Binder design against a DUF7684 domain-containing protein

The target is a DUF7684 domain-containing protein from Comamonadaceae.

Target sequence: MGSSNIYFKDICQPLSFSDMAGKFAALLDAGDLEWQDVFWLKQTVRDLLNAGCNYFVCYGESSEIIHDLIDEVVEGCGFLDVSTTYHNDESKSDVASFFKLVAMQDMSKGLIFVHNLKDWRSVVN

Starting binder: NDLEKKLDKLEEFIKKGHSPVLSNGLVNPIVVLARLMQLIPEKLSEEDVRKVYDRVKDYIDIDFEEFYEQYKKFEEKL

This is the structural model for those sequences.
Amino acid sequence: MGSSNIYFKDICQPLSFSDMAGKFAALLDAGDLEWQDVFWLKQTVRDLLNAGCNYFVCYGESSEIIHDLIDEVVEGCGFLDVSTTYHNDESKSDVASFFKLVAMQDMSKGLIFVHNLKDWRSVVN
Amino acid sequence: NDLEKKLDKLEEFIKKGHSPVLSNGLVNPIVVLARLMQLIPEKLSEEDVRKVYDRVKDYIDIDFEEFYEQYKKFEEKL
Repeated sequence: MGSSNIYFKDICQPLSFSDMAGKFAALLDAGDLEWQDVFWLKQTVRDLLNAGCNYFVCYGESSEIIHDLIDEVVEGCGFLDVSTTYHNDESKSDVASFFKLVAMQDMSKGLIFVHNLKDWRSVVN
Repeated sequence: NDLEKKLDKLEEFIKKGHSPVLSNGLVNPIVVLARLMQLIPEKLSEEDVRKVYDRVKDYIDIDFEEFYEQYKKFEEKL
């Protein structure tokens, strides 16, 4: 029996990531308006990094911009071995498939951290 | 020719979004392999995996033996 540890959190909720225990990959939707706030972005990325996030998968038309800002935070905080990709010309279904492959490596977990949980649940399966 | 088109897409993906996975600016082989499996879900022969490796070897810091071992691990999980 294969295990799949994909968790969903609403980006709009006041948050703790302490329940993620251990390393995890995070899927982000750059279309969510919260990412437009650079202060919020930097704080949220720091919180994710401190909780164990070592992979950021950024979906959406504006994902390159968000990806570049995340890289700035990662470098500025001195975290090593953190991977970030952006996916600005792919469907949600394709990005979800890529995300599951990344999250499955080395007993890692996945966090889908987005506003529209219903849409993302449907494409993850 | 279909393989070559898929390898062009893989290389384009690698060149677009650099992850600072390694201090030398190279790409994490896991990211490369995840994209490869997405683009070509069917099992590849060792010779075809070598063609993939030859296309991407300048972006990663592992040799073919290690790359192929990692590819087989991905294949076994699917």

All structures and binding outcomes here are computed predictions, and none has been measured.

Problem: The starting binder is the incumbent, or best design so far. With no reliable pose, it has no contacts to assign. What comes of swapping Ile30 to Glu and Arg35 to Glu in its second helix?

Solution: The mutant comes out behind in the prediction. It cannot be placed reliably either, so contacts offer no explanation.

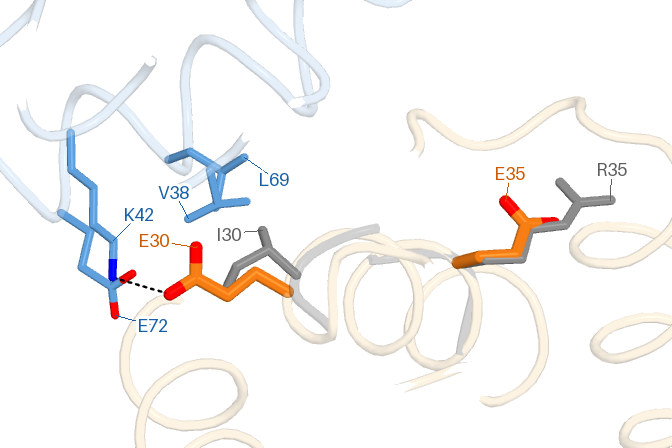
Ile30 to Glu and Arg35 to Glu are overlaid near target Val38, Lys42, Leu69 and Glu72, with old side chains gray, new ones orange and target residues blue. Throughout, dashed lines are the polar contacts of just the one model drawn; the description keeps to bonds found in a majority of the models.

Problem: How does the still unplaced binder respond to swapping Gly17 to Ala and Pro20 to Ser in its first strand?

Solution: This mutant scores above the start and becomes the incumbent. Ala17 grazes target Thr84 and Thr85. Ser20 rests against target His67, hydrogen-bonding to it and to the Thr84 backbone. Replacing flexible glycine and ring-constrained proline may favor an extended strand, though neither swap can be credited alone.

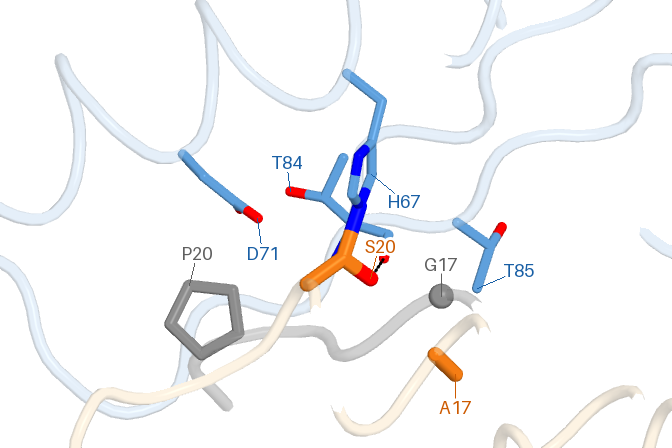
Gly17 to Ala and Pro20 to Ser are overlaid beside target His67, Asp71, Thr84 and Thr85.

Problem: Binder Val31, in the second helix, lies against target Tyr55. What does Val31 to Ile do?

Solution: It is computed to be highly favorable and is kept. Ile31 still meets target Tyr55, while binder Ala34 and Arg35 gain packing against target Val102 and Phe98 respectively, and binder Gln38 hydrogen-bonds to target Ser97. The slightly larger hydrophobic side chain may seat the whole helix better.

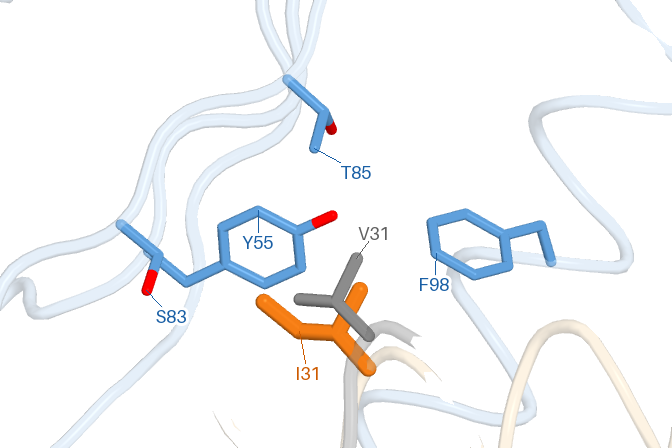
Val31 to Ile is shown with target Tyr55, Ser83, Thr85 and Phe98.

Problem: Binder His18, in the strand, and Val21, in the following loop, have no lasting target contacts. How do His18 to Arg and Val21 to Gly fare together?

Solution: The mutant comes out ahead in the prediction, and both swaps carry forward. Arg18 lies along target His67 and Asp71, forms a salt bridge with Asp71 and pairs backbones with Thr84. Gly21 skims target Glu75 and Leu80. As the pose shifts, binder Ser20 loses its earlier contacts, while binder Lys16 gains bonds to target Tyr86, Asn88 and Asp89. Matching charges and a realigned strand plausibly contribute, but the swaps' shares are unknown.

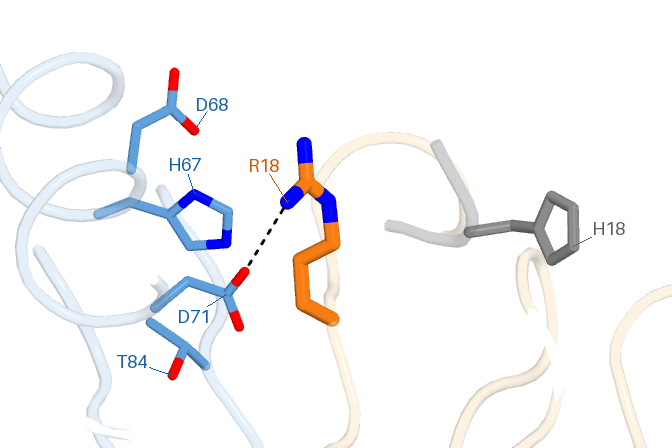
His18 to Arg is overlaid near target His67, Asp68, Asp71 and Thr84.

Problem: Binder Asn24 sits in a loop without a consistent target partner. What follows from Asn24 to Ser?

Solution: The prediction is about level, so the incumbent stays. Ser24 finds no partner either, which probably explains the indifference.

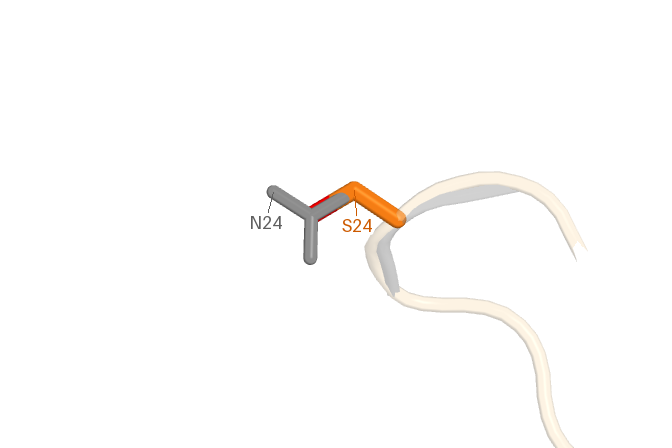
Asn24 to Ser appears with no target residue near enough to draw.

Problem: Binder Lys16, in the first helix, packs and pairs backbones with target Tyr86, hydrogen-bonds to Asn88 and forms a salt bridge with Asp89. How does Lys16 to Glu compare?

Solution: It scores far below the incumbent. Glu16 still leans on target Tyr86 and gains a backbone hydrogen bond to His67, but loses lysine's bonds and approaches target Glu64. A negative side chain probably suits these acidic surroundings poorly.

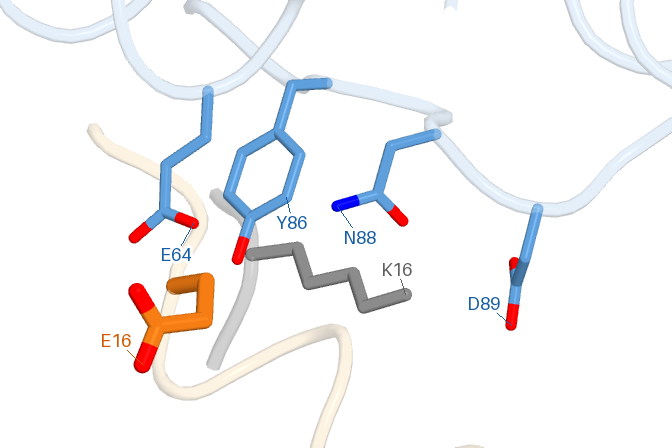
Lys16 to Glu is shown among target Glu64, Tyr86, Asn88 and Asp89.

Problem: Binder Ser20 now hydrogen-bonds through its side chain to the backbone of target Phe79, Asp81 and Val82, and pairs backbones with Asp81 and Val82. Binder Ile30 contacts target Gln105. What is the effect of Ser20 to Ala with Ile30 to Phe?

Solution: The pair is computed to be unfavorable. Ala20 retains the backbone pairing but has no hydroxyl for the other bonds. Phe30 reaches target Tyr55, Gln105 and Met107, while binder Ile31 loses packing against target Thr85. Either the missing hydroxyl or the bulkier ring could be responsible.

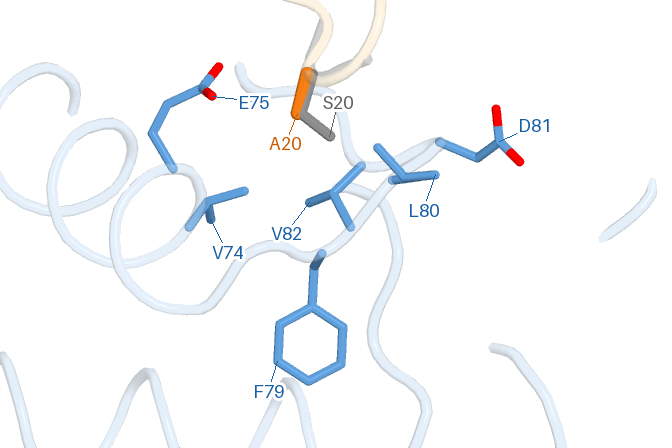
Ser20 to Ala is shown beside target Phe79, Leu80, Asp81 and Val82.

Problem: Binder Met37, in the second helix, only brushes target Leu101. Where does Met37 to Tyr leave the design?

Solution: The swap is predicted to stabilize the complex and joins the incumbent. Tyr37 packs against target Leu101, as binder Ala34 and Gln38 now do, and binder Lys77 gains a salt bridge with target Asp106. The broad ring probably covers the leucine better than flexible methionine does.

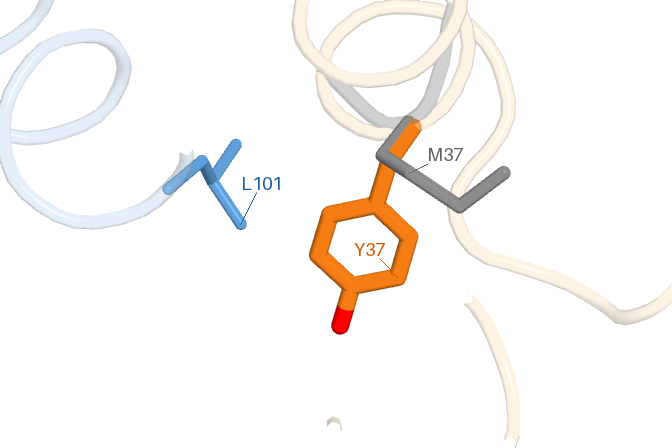
Met37 to Tyr is shown next to target Leu101.

Problem: Binder Ala17, in the strand, makes only glancing contact with target His67, Thr84 and Thr85. What happens with Ala17 to Gly?

Solution: The mutant falls far behind in the prediction. Gly17 still grazes both threonines, but binder Lys16 loses its hydrogen bonds to target Tyr86 and Asn88, and binder Ser20 its bond to target Phe79. Alanine may matter by restraining the strand so that its neighbors can bond.

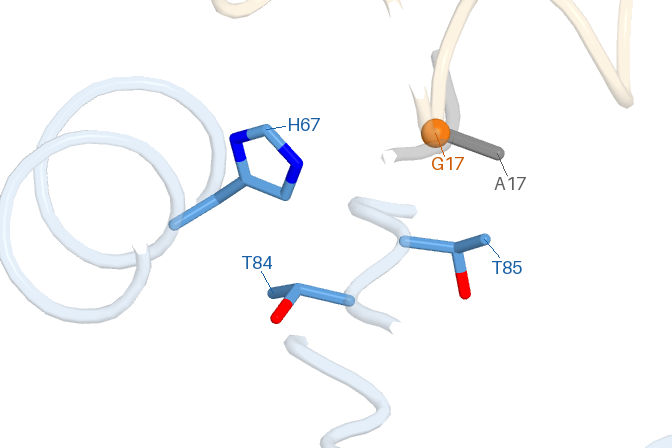
Ala17 to Gly appears with target His67, Thr84 and Thr85.

Problem: Binder Ser20 bonds to the backbone of target Phe79, Asp81 and Val82, and binder Gly21 skims target Glu75 and Leu80. How do Ser20 to Pro and Gly21 to Val perform?

Solution: They are predicted to destabilize the complex greatly. The pose moves, Pro20 holds no lasting contact, and binder Lys16 and Arg18 lose their backbone pairing. Packing of Val21 against target Glu75, and binder Leu22 against target Val74, does not compensate. Proline lacks both a hydroxyl and a backbone NH, a likely cause, although valine may contribute.

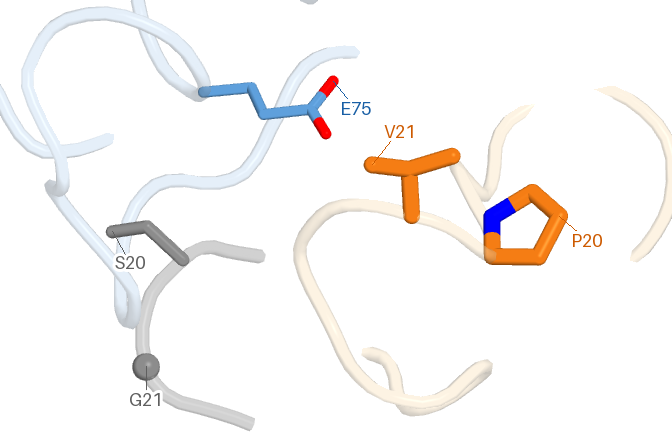
Ser20 to Pro and Gly21 to Val are overlaid near target Glu75.

Problem: Binder Arg18 lies along target His67 and Asp71 and pairs backbones with Thr84. What is predicted for Arg18 to Gly?

Solution: The swap is computed to be strongly unfavorable. Gly18 keeps none of those contacts, and binder Lys16 loses its bonds to target Tyr86, Asn88 and Asp89. Glycine can form backbone hydrogen bonds, so their loss suggests that arginine's side chain helps hold the strand in place.

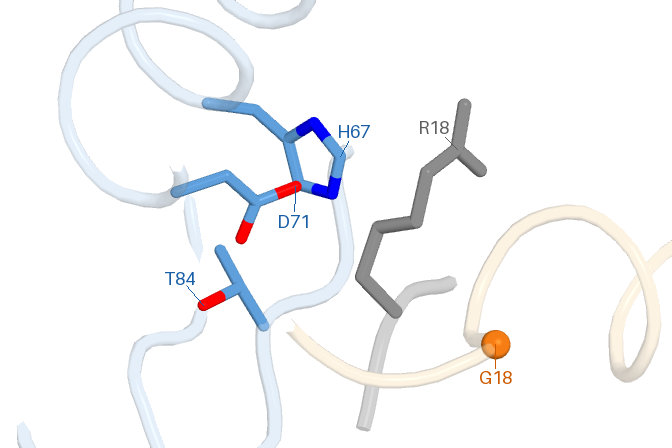
Arg18 to Gly is shown with target His67, Asp71 and Thr84.

Problem: Binder Phe74, in the fourth helix, rests on target Leu101 and Gln105. How does Phe74 to Ile turn out?

Solution: This mutant scores far below the incumbent. Ile74 scarcely reaches target Leu101. Binder Gln38 gains a hydrogen bond to target Glu90, but binder Lys16 loses its bonds. The shorter, branched side chain seems unable to replace the ring, perhaps altering how the binder sits.

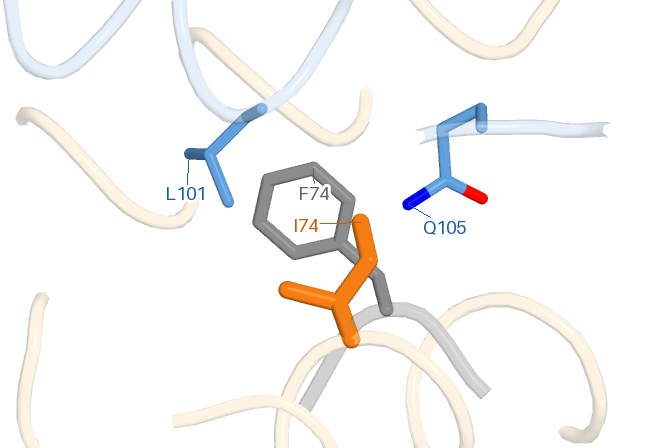
Phe74 to Ile is overlaid beside target Leu101 and Gln105.

Problem: Binder Tyr37 covers target Leu101, and binder Lys77, in the fourth helix, forms a salt bridge with target Asp106. What do Tyr37 to Leu and Lys77 to Tyr produce?

Solution: The prediction puts this mutant far behind. Both new residues contact target Leu101, and Tyr77 also meets target Met104, but the salt bridge disappears, as do binder Lys16's bonds. New contacts elsewhere, including binder Asn28 with target Tyr55, do not offset this. The lost charge at 77, the lost ring at 37, or both may be responsible.

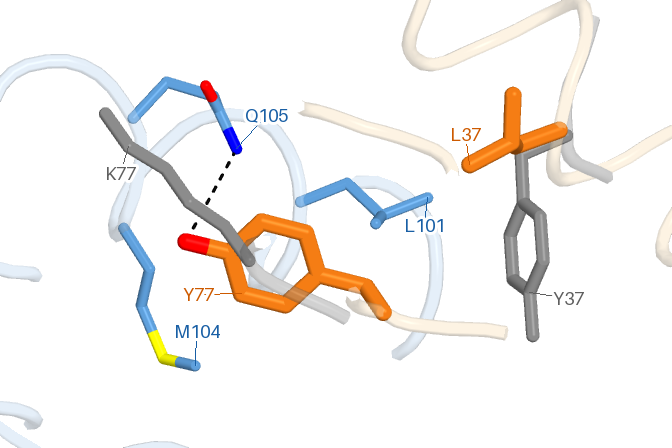
Tyr37 to Leu and Lys77 to Tyr are overlaid near target Leu101, Met104 and Gln105.

Problem: Binder Phe13, in the first helix, nestles against target Thr85, His87 and Phe98, while binder Phe74 meets target Leu101 and Gln105. What about Phe13 to Asn with Phe74 to Tyr?

Solution: Together they are predicted to destabilize the complex. Asn13 has no persistent partner, and Tyr74 retains only target Leu101. Binder Arg35 picks up target His87 and Phe98, but binder Ala34 and Gln38 leave Leu101, and binder Glu12 nears the like-charged target Asp89. Lost aromatic packing at 13 is a plausible cause, though it is not isolated.

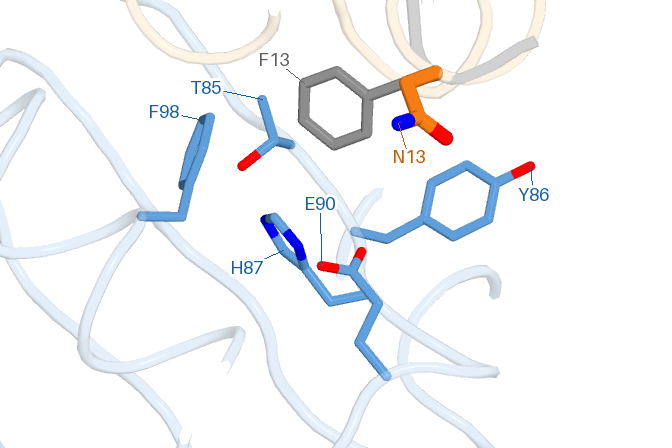
Phe13 to Asn is shown among target Thr85, Tyr86, His87, Glu90 and Phe98.

Problem: Binder Gln38, in the second helix, hydrogen-bonds to target Ser97 and the Asp94 backbone and touches Phe98 and Leu101. How does Gln38 to Met rank?

Solution: It scores about even with the incumbent, which is retained. Met38 packs against the same residues without hydrogen bonding, so added nonpolar contact may balance the lost bonds.

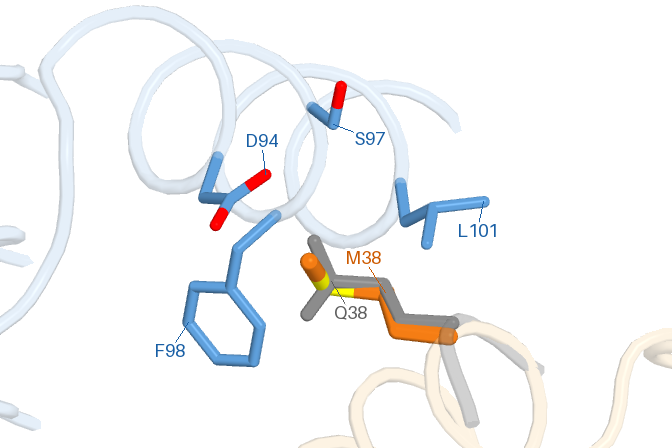
Gln38 to Met appears with target Asp94, Ser97, Phe98 and Leu101.

Problem: Binder Ser20 bonds to target Phe79, Asp81 and Val82, and binder Arg35 forms a salt bridge with target Glu90. What results from Ser20 to Pro with Arg35 to Tyr?

Solution: The combination is computed to be very unfavorable. Pro20 merely brushes target Leu80 and Val82. Tyr35 gives up the salt bridge and settles on target His87 and Phe98, while binder Phe13 loses its packing there and on target Thr85. The rings may compete for one surface, but proline could account for the decline.

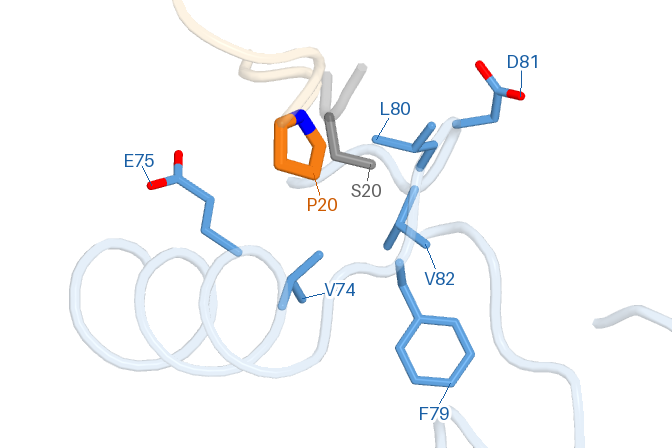
Ser20 to Pro is shown beside target Phe79, Leu80, Asp81 and Val82.

Problem: Starting from the same bonds to target Phe79, Asp81 and Val82, what does binder Ser20 to Pro do alone?

Solution: It comes out far behind in the prediction. Pro20 trades serine's hydrogen bonds for packing against target Val74 and Glu75. Binder Ser19 gains a bond to the target Val82 backbone, but binder Lys16 loses its bonds. Proline alone thus suffices for a large predicted loss, probably by interrupting strand pairing.

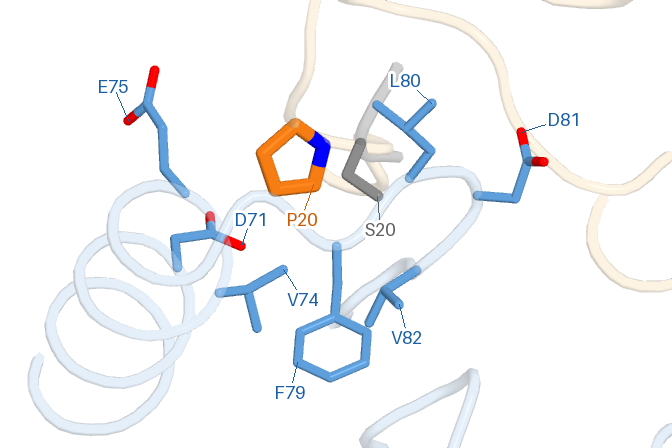
Ser20 to Pro is shown with target Asp71, Val74, Glu75 and Phe79 through Val82.

The best design overall scores far above the start and has a confidently predicted interface. It carries Gly17 to Ala, His18 to Arg, Pro20 to Ser, Val21 to Gly, Val31 to Ile and Met37 to Tyr.

Final binder: NDLEKKLDKLEEFIKKARSSGLSNGLVNPIIVLARLYQLIPEKLSEEDVRKVYDRVKDYIDIDFEEFYEQYKKFEEKL

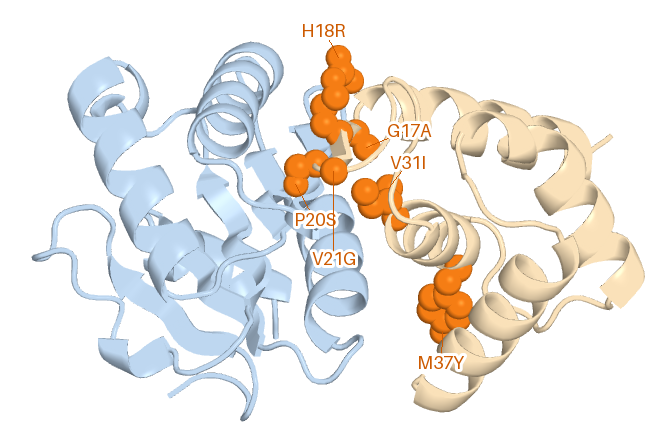
The final complex shows the target in pale blue and the binder in pale orange, with side chains that differ from the start as orange spheres.

The predictions favor a binder that pairs backbones with the target between Asp81 and Tyr86. Along this stretch they prefer a positive Lys16 facing target Asp89, alanine over glycine at 17, a long Arg18 across target His67 and Asp71, and Ser20, whose hydroxyl and backbone both bond to the target.

They also favor hydrophobic and aromatic cover nearby: binder Phe13 on target Thr85, His87 and Phe98, isoleucine over valine at binder position 31, and the rings of binder Tyr37 and Phe74 on target Leu101. Binder position 38 accepts glutamine or methionine. Binder Arg35 and Lys77 complement target Glu90 and Asp106, although they, like Phe13, are tested only in paired swaps.

By these predictions, a binder should avoid glutamate at 16, glycine at 17 or 18, proline at 20, and isoleucine in place of the ring at 74.